# Fitting an antibody to a stress-response barrel protein

How do you grip a surface where leucines, valines and prolines lie among charged side chains and exposed backbone? A binder has to cover the greasy parts without stranding polar groups away from water. That is our problem on a stress-response A/B barrel domain-containing protein from Bacillales.

Here is the target: MKPTEATRHMRYEHMVFFKWKQNITRENESELVKELLCFKELIPGILDISAGHNITEEIDKIQGYTLGLRITFENQQALKGYAVHPVHQSFKEKIKGKYDNVLVMDYPIQN

And here is our starting antibody Fv: VH: QVQLVQSGAEVKKPGASVKVSCKAFGYISPTSAIHWVRQAPGQGLEWVGWILFLIGKPNYAQKFQGRVTMTRDTSISTAYMELSRLRSDDTAVYYCARMFRYPGSRFIWGQGTMVTVSS VL: DIQMTQSPSSVSASVGDRVTIACRASESVGDYLNWYQQRPGKAPQLLIYAADNLQSGVPSRFSGSGSGTDFTLTINSLQPEDFATYYCQQTYFVFATFGGGTKLEIK

The predicted pose of the binder on its target:
Amino acid sequence: MKPTEATRHMRYEHMVFFKWKQNITRENESELVKELLCFKELIPGILDISAGHNITEEIDKIQGYTLGLRITFENQQALKGYAVHPVHQSFKEKIKGKYDNVLVMDYPIQN
Amino acid sequence: QVQLVQSGAEVKKPGASVKVSCKAFGYISPTSAIHWVRQAPGQGLEWVGWILFLIGKPNYAQKFQGRVTMTRDTSISTAYMELSRLRSDDTAVYYCARMFRYPGSRFIWGQGTMVTVSS
Amino acid sequence: DIQMTQSPSSVSASVGDRVTIACRASESVGDYLNWYQQRPGKAPQLLIYAADNLQSGVPSRFSGSGSGTDFTLTINSLQPEDFATYYCQQTYFVFATFGGGTKLEIK
Repeated sequence: MKPTEATRHMRYEHMVFFKWKQNITRENESELVKELLCFKELIPGILDISAGHNITEEIDKIQGYTLGLRITFENQQALKGYAVHPVHQSFKEKIKGKYDNVLVMDYPIQN
Repeated sequence: QVQLVQSGAEVKKPGASVKVSCKAFGYISPTSAIHWVRQAPGQGLEWVGWILFLIGKPNYAQKFQGRVTMTRDTSISTAYMELSRLRSDDTAVYYCARMFRYPGSRFIWGQGTMVTVSS
Repeated sequence: DIQMTQSPSSVSASVGDRVTIACRASESVGDYLNWYQQRPGKAPQLLIYAADNLQSGVPSRFSGSGSGTDFTLTINSLQPEDFATYYCQQTYFVFATFGGGTKLEIK
């Protein structure tokens, strides 16, 4: 399927929230944040990236999710390429078996 | 807006080492990656490796493993490539480059550093 | 471990000709394929990025096409300044592999 002119330049947000097993420390999370932030220079098509610890005061809304990642992709092709990119896959392998759940949300950026 | 300025030309004897610097001006972040590429006279472009500023971890092309060391000094936005046990076929222009992953994925190149290895 | 294969390795052409240069990747690189022009004694200069995007300042007679593994650089109405060596470069993987080059010579 060939994208239209407008959708060819449509940006996408990729948001990921991690619910770790008990053995992941705050120090471990800080190191993972550094690795995630490096994706911007290792994986093509990343317009912006942020990652960090969940510091919400809405404690009852945390649901065990303590680390967030947000990536803005320049277009849908970049998002698709990211999904199979070796750097991303290597990170996924590194965290295999260390989380209880991961929430993922991908959406086009309107306007 | 990013500019990469490399150290000057070097003449070295076989067996010596050379260390080329690459200072970044403009936007440079801790997550920046600096690549090194060389070109011997009359030959094509050959990727040597890269280093990430934030974690200081390099990745080298197999051909150079064991002879190349890439480092960085984040306080002065400078990356270094050191090549040891030089031989005459290491004579080349050595470029540093930063790969911008948006828009598209493309290099911004330094001006190049000629390294000549001769007796 | 990706290989980038350019063909032909050299081509002779006349001013005004249409020239096509091919680049094949051993694995899919999506659209992350760049083309460079290098004149003798000069650093490589970017012509095309992301398969078909013209770099600012590059004449419109240059165009790129392709996706995945097969890519083409086309020069319409060849000019004297276009006689140079052309390289493709994949930029999908972290190791930015280059093709072997295609030397374009005046006939």

Every structure and binding effect here is computed, and none is measured. Numbering runs sequentially along each chain. I label antibody residues heavy-chain or light-chain; all others belong to the target. Each design edits the best one so far, the baseline.

## 1. Light-chain Y92->F

We begin with a tyrosine that rests against P44, G81 and H85 and hydrogen-bonds to the G81 backbone. Versus the baseline, Y92->F is predicted to bind better, so we keep it. Phenylalanine preserves the packing and a backbone bond to H85, losing only the G81 bond. Perhaps the hydroxyl never repays the cost of leaving water.

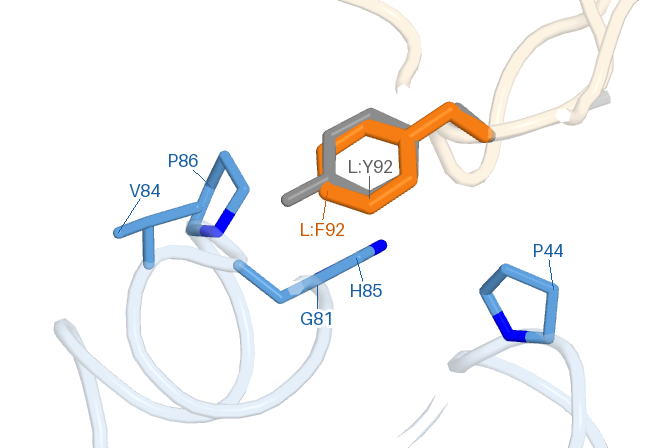
Light-chain Y92->F, with the old side chain gray, the new one orange, and target residues including P44, G81 and H85 blue. Dashes in these pictures mark polar contacts in a single prediction; the text goes by what most predictions agree on, which may be fewer bonds.

## 2. Light-chain D31->N

This aspartate just grazes Q77. Modeling suggests that, upon D31->N, the antibody retains about the same affinity. Asparagine packs against Q77 and hydrogen-bonds to it, possibly just replacing bonds to water. The baseline stands.

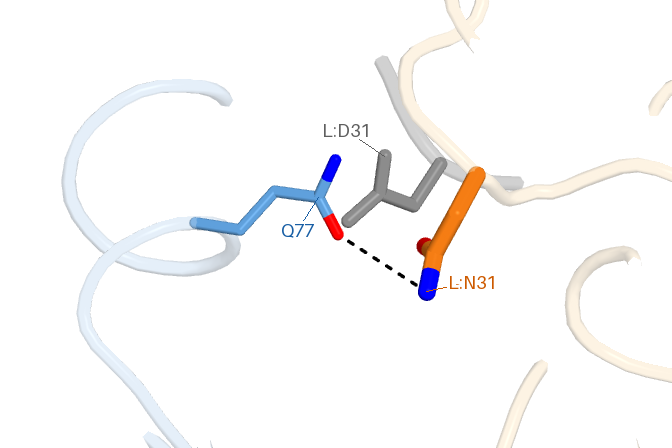
Light-chain D31->N beside target Q77.

## 3. Light-chain F93->I

Here a phenylalanine lies against P86. Given F93->I, predicted binding drops, and the ring stays. Isoleucine still reaches P86, but a flat face may suit proline better. Heavy-chain R101 also loses its E41 backbone bond and L42 packing.

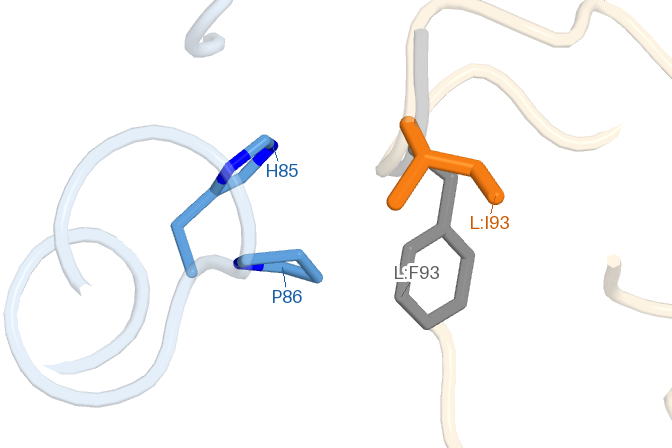
Light-chain F93->I with target H85 and P86.

## 4. Light-chain V94->D

Next door, valine touches L42. With V94->D, predicted binding improves greatly, giving us a new baseline. Aspartate touches both L42 and V87. Elsewhere, the heavy-chain A33 backbone bonds to E41, and heavy-chain L54 and I55 meet C38 and K34, respectively. Heavy-chain R101 loses its E41 bond and L42 packing, and light-chain Y32 its E74 bond. No new salt bridge appears, so the gain may reflect the interface resettling.

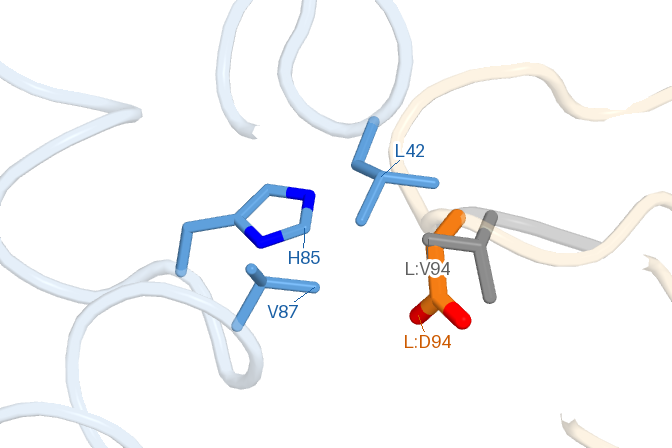
Light-chain V94->D with target L42, H85 and V87.

## 5. Light-chain G30->Y

This glycine has no lasting contact with the target. Versus the baseline, G30->Y is predicted to bind about equally well. The ring reaches Q77 and G81, but that extra coverage seems worth little, and the baseline is unchanged.

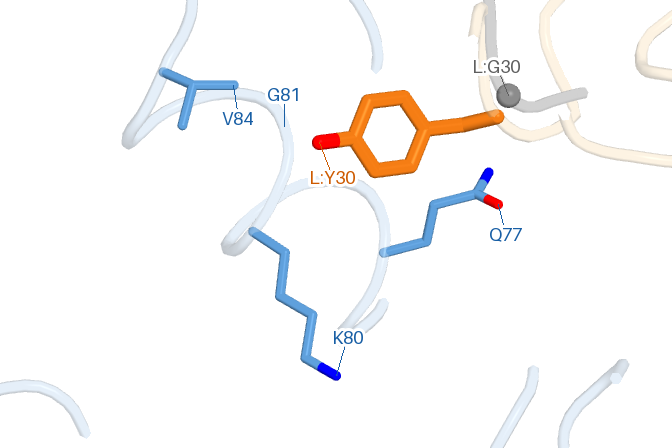
Light-chain G30->Y with target Q77, K80, G81 and V84.

## 6. Heavy-chain S105->I

Now take a serine that brushes P44. Modeling suggests that, upon S105->I, the antibody loses much of its affinity. Isoleucine adds no real contact, and heavy-chain R101 loses its backbone bond to G45. The branched bulk may distort the loop, so we keep serine.

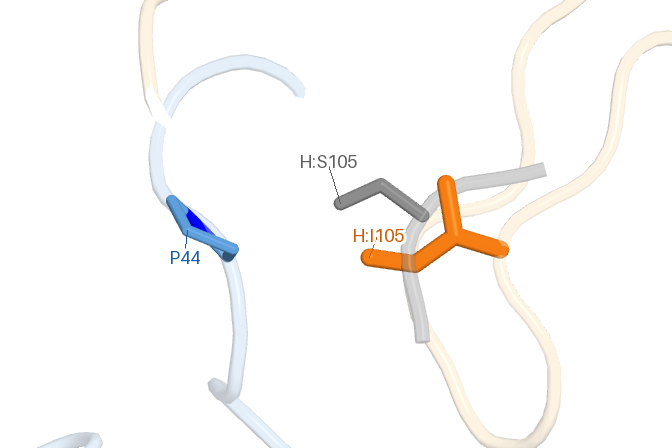
Heavy-chain S105->I beside target P44.

## 7. Heavy-chain F100->L and P103->E, light-chain G30->Y

None of these three residues steadily touches the target. Given all three edits, predicted binding rises, and we carry them forward. Leucine makes no lasting contact, the glutamate's backbone bonds to E74, and tyrosine covers Q77, G81 and V84. Heavy-chain R101 regains its E41 bond and L42 packing, while heavy-chain Y102 stops packing against E74. The tyrosine alone is neutral in design 5, and we cannot credit any single edit.

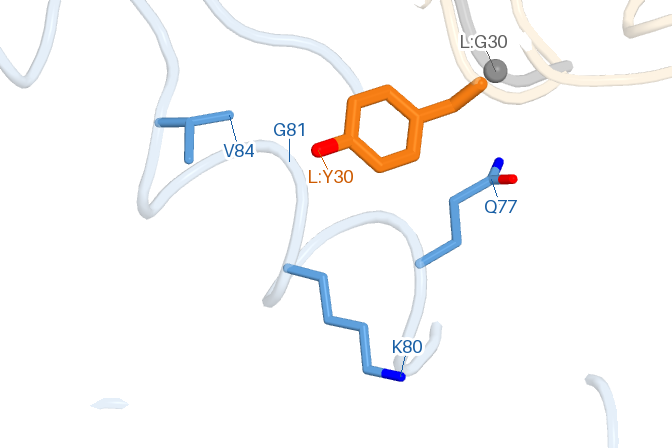
Light-chain G30->Y with target Q77, K80, G81 and V84.

## 8. Light-chain F92->W

Back to the phenylalanine against P44, G81 and H85. With F92->W, predicted binding weakens sharply, so we discard it. Tryptophan adds V84 and P86, but heavy-chain R101 loses packing against L42 and I43, and light-chain Y30 against Q77. The larger ring probably wins room at its neighbors' expense.

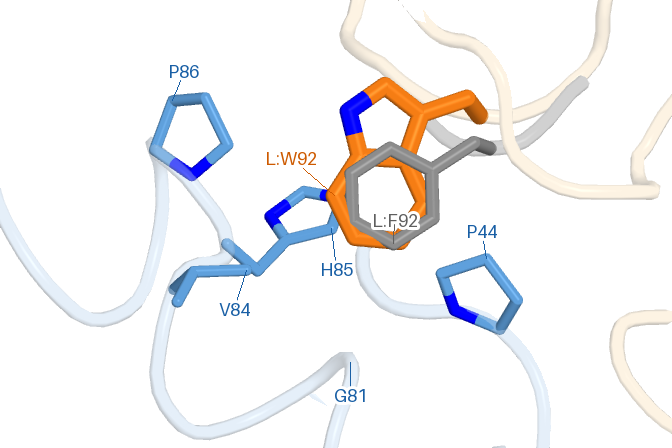
Light-chain F92->W with target P44, G81, V84, H85 and P86.

## 9. Heavy-chain T31->F, light-chain Y30->T and F92->I

The threonine touches L37 and C38; the tyrosine Q77, G81 and V84; the phenylalanine P44, G81 and H85. Versus the baseline, this combination is predicted to bind worse, and we drop it. The new heavy-chain ring keeps the same partners, but light-chain T30 only skims Q77, and light-chain I92 retains just its backbone bond to H85. Lost aromatic packing is a plausible cause, though no edit is isolated.

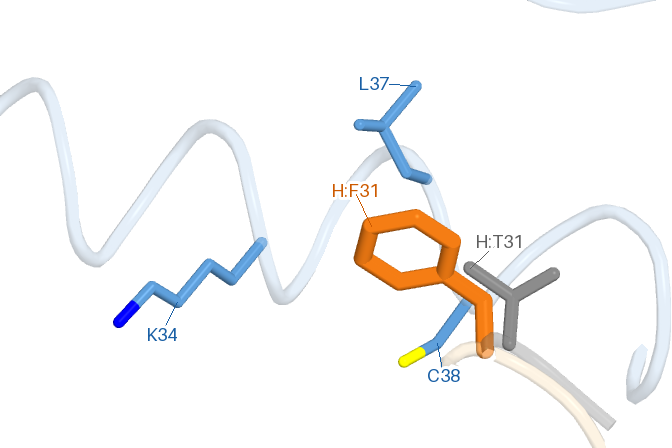
Heavy-chain T31->F with target K34, L37 and C38.

## 10. Heavy-chain Y102->H

This tyrosine leans on L47. Modeling suggests that, upon Y102->H, affinity is roughly retained. Histidine only grazes L47 and E74, so the original packing probably contributes little. The baseline stays.

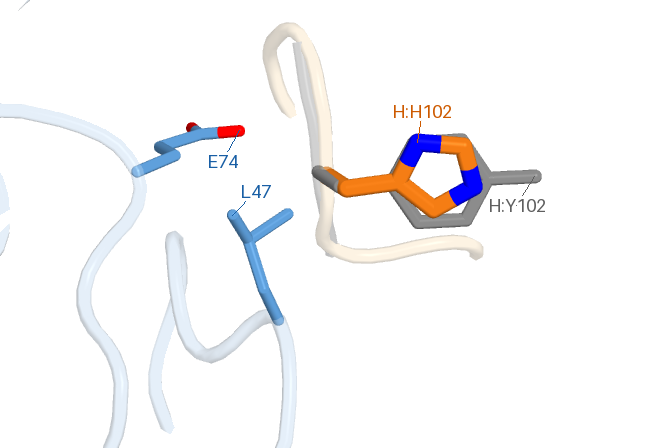
Heavy-chain Y102->H with target L47 and E74.

## 11. Heavy-chain Y102->R

Take the same tyrosine on L47. Given Y102->R, predicted binding stays about level, and so we keep our baseline. Arginine also lies against L47, suggesting that this position tolerates quite different chemistry.

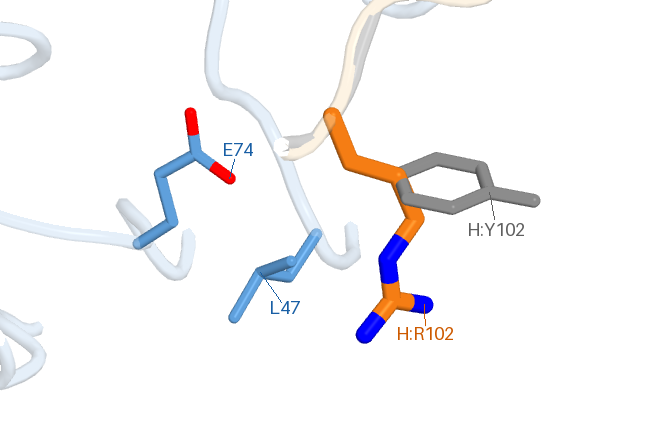
Heavy-chain Y102->R with target L47 and E74.

## 12. Heavy-chain I55->N

This isoleucine sits against K34. With I55->N, predicted binding holds roughly steady. Asparagine has no stable partner, and heavy-chain L54 and R101 lose packing against C38 and L42, respectively. Those contacts appear dispensable here, but the baseline remains.

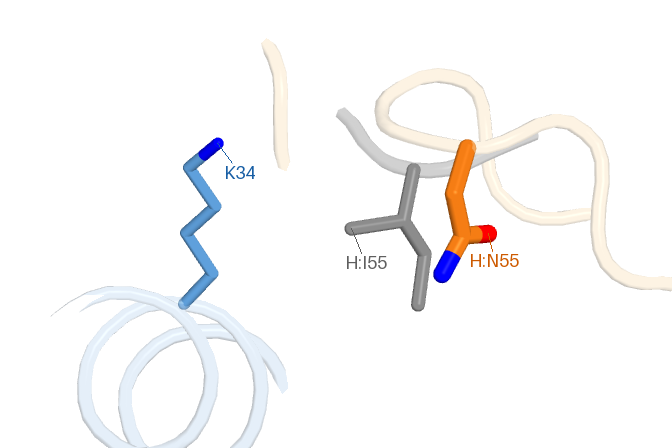
Heavy-chain I55->N beside target K34.

## 13. Heavy-chain R101->Q

This arginine runs along E41 through P44, hydrogen-bonds to the E41 and L42 backbones, and pairs its own backbone with that of G45. Versus the baseline, R101->Q is predicted to bind far worse. Glutamine touches only E41 and P44, and all those bonds disappear. It probably lacks the reach and the array of donors these carbonyls need. Arginine stays.

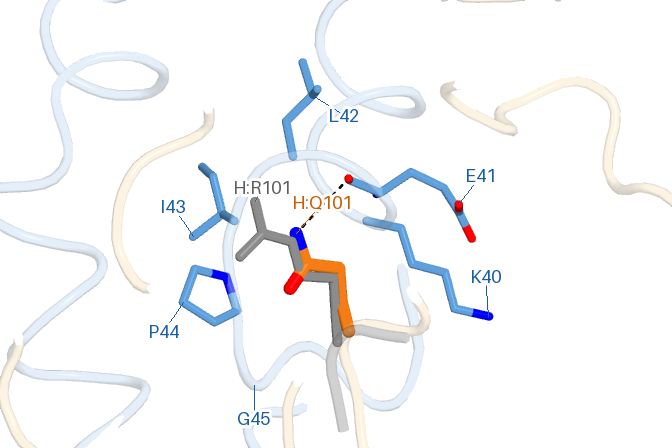
Heavy-chain R101->Q with target K40 through G45.

## 14. Heavy-chain A33->V

This alanine bonds to E41 through its backbone. Modeling suggests that, upon A33->V, affinity is about unchanged. Valine keeps the bond and packs against E41 and L42, while heavy-chain R101 loses its L42 packing. That may be an even trade, and we keep alanine.

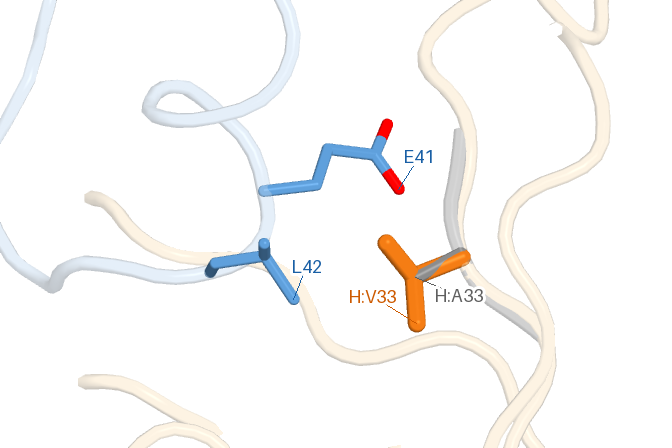
Heavy-chain A33->V with target E41 and L42.

## 15. Heavy-chain Y102->P, light-chain Y30->G and F92->Y

We replace the tyrosine on L47 and revert the two rings covering Q77, G81, V84, P44 and H85. Given these edits, predicted binding drops, and none is kept. Proline touches G45, I46 and L47, glycine merely brushes Q77, and the restored tyrosine bonds to G81 again. Heavy-chain R101 loses its G45 bond. Design 1 makes the returning hydroxyl a suspect, but proline may also strain its loop.

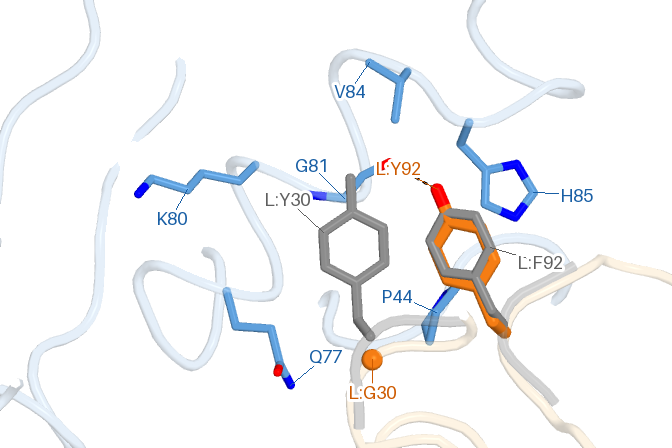
Light-chain F92->Y and Y30->G with target P44, Q77, G81, V84 and H85.

## 16. Heavy-chain S32->Y, Y102->R and G104->R

The serine hydrogen-bonds to E41, the tyrosine touches L47, and the glycine skims E74. With these edits, predicted binding weakens, and the baseline stands. The serine's bond is lost, heavy-chain R102 keeps L47 but approaches positively charged K40, and heavy-chain R104 only grazes E74. Since Y102->R alone is neutral, the lost bond or the accumulated charge may be responsible.

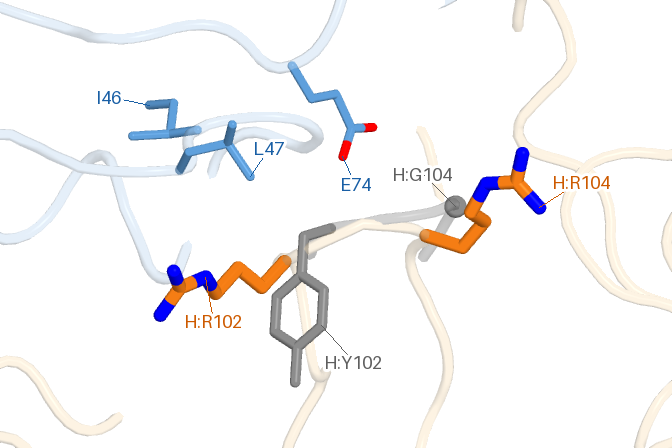
Heavy-chain Y102->R and G104->R with target I46, L47 and E74.

## 17. Light-chain Y30->I

Recall that this tyrosine covers Q77, G81 and V84. Versus the baseline, Y30->I is predicted to bind about equally well, so tyrosine stays. Isoleucine reaches only Q77, where neighboring contacts rearrange. Again, coverage here seems optional.

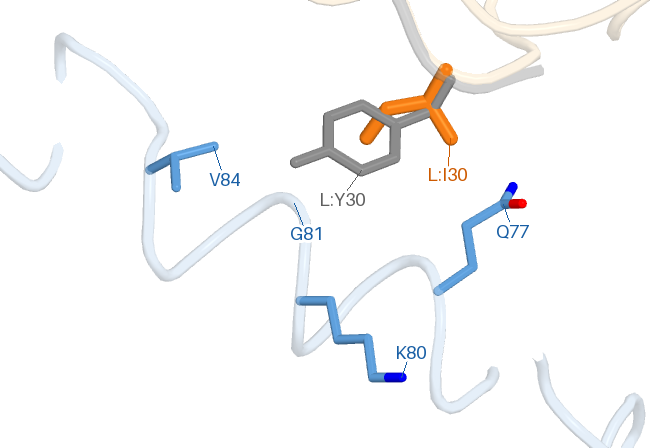
Light-chain Y30->I with target Q77, K80, G81 and V84.

## 18. Light-chain Y32->F

This tyrosine rests against P44 and Q77. Modeling suggests that, upon Y32->F, the antibody loses a great deal of affinity, so we discard the edit. Phenylalanine keeps only P44, light-chain D31 loses its backbone bond to Q77, and heavy-chain R101 loses its E41 bond and L42 packing. The hydroxyl may help organize this region, though the contacts do not fully explain so large a loss.

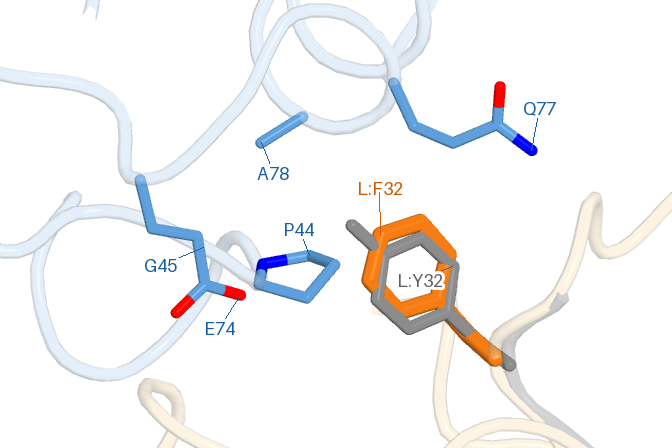
Light-chain Y32->F with target P44, G45, E74, Q77 and A78.

## What this target wants

Our best is design 7, predicted to bind far better than the start. It carries heavy-chain F100->L and P103->E with light-chain G30->Y, Y92->F and V94->D.

Here is its sequence: VH: QVQLVQSGAEVKKPGASVKVSCKAFGYISPTSAIHWVRQAPGQGLEWVGWILFLIGKPNYAQKFQGRVTMTRDTSISTAYMELSRLRSDDTAVYYCARMLRYEGSRFIWGQGTMVTVSS VL: DIQMTQSPSSVSASVGDRVTIACRASESVYDYLNWYQQRPGKAPQLLIYAADNLQSGVPSRFSGSGSGTDFTLTINSLQPEDFATYYCQQTFFDFATFGGGTKLEIK

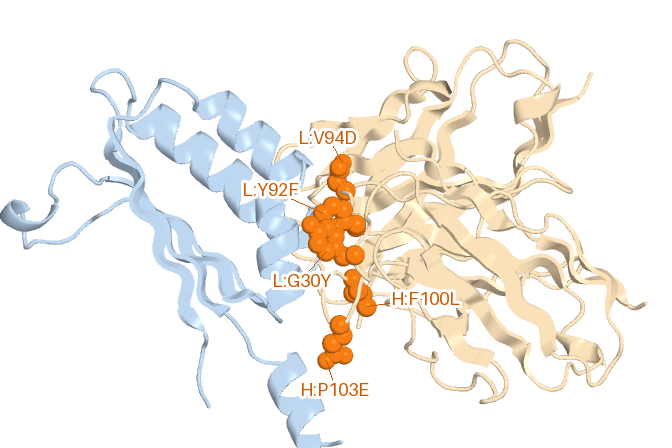
The whole final complex, with the target pale blue, the antibody pale orange, and side chains that differ from the start as orange spheres.

So what should you take away? The predictions favor a grip centered on E41 through G45. Heavy-chain R101 supplies hydrogen bonds to that backbone, heavy-chain R98 and S32 engage E41, and heavy-chain W50 and L52 cover L42. Alongside, they favor light-chain Y32 with its hydroxyl, light-chain F92 without one, a ring at light-chain 93 against P86, and aspartate over valine at light-chain 94.

Light-chain 30 and 31 and heavy-chain 33, 55 and 102 tolerate the single edits tried. The predictions argue against shortening heavy-chain R101, putting branched bulk at heavy-chain 105, or enlarging light-chain 92 to tryptophan, even though that bigger ring touches more of the target.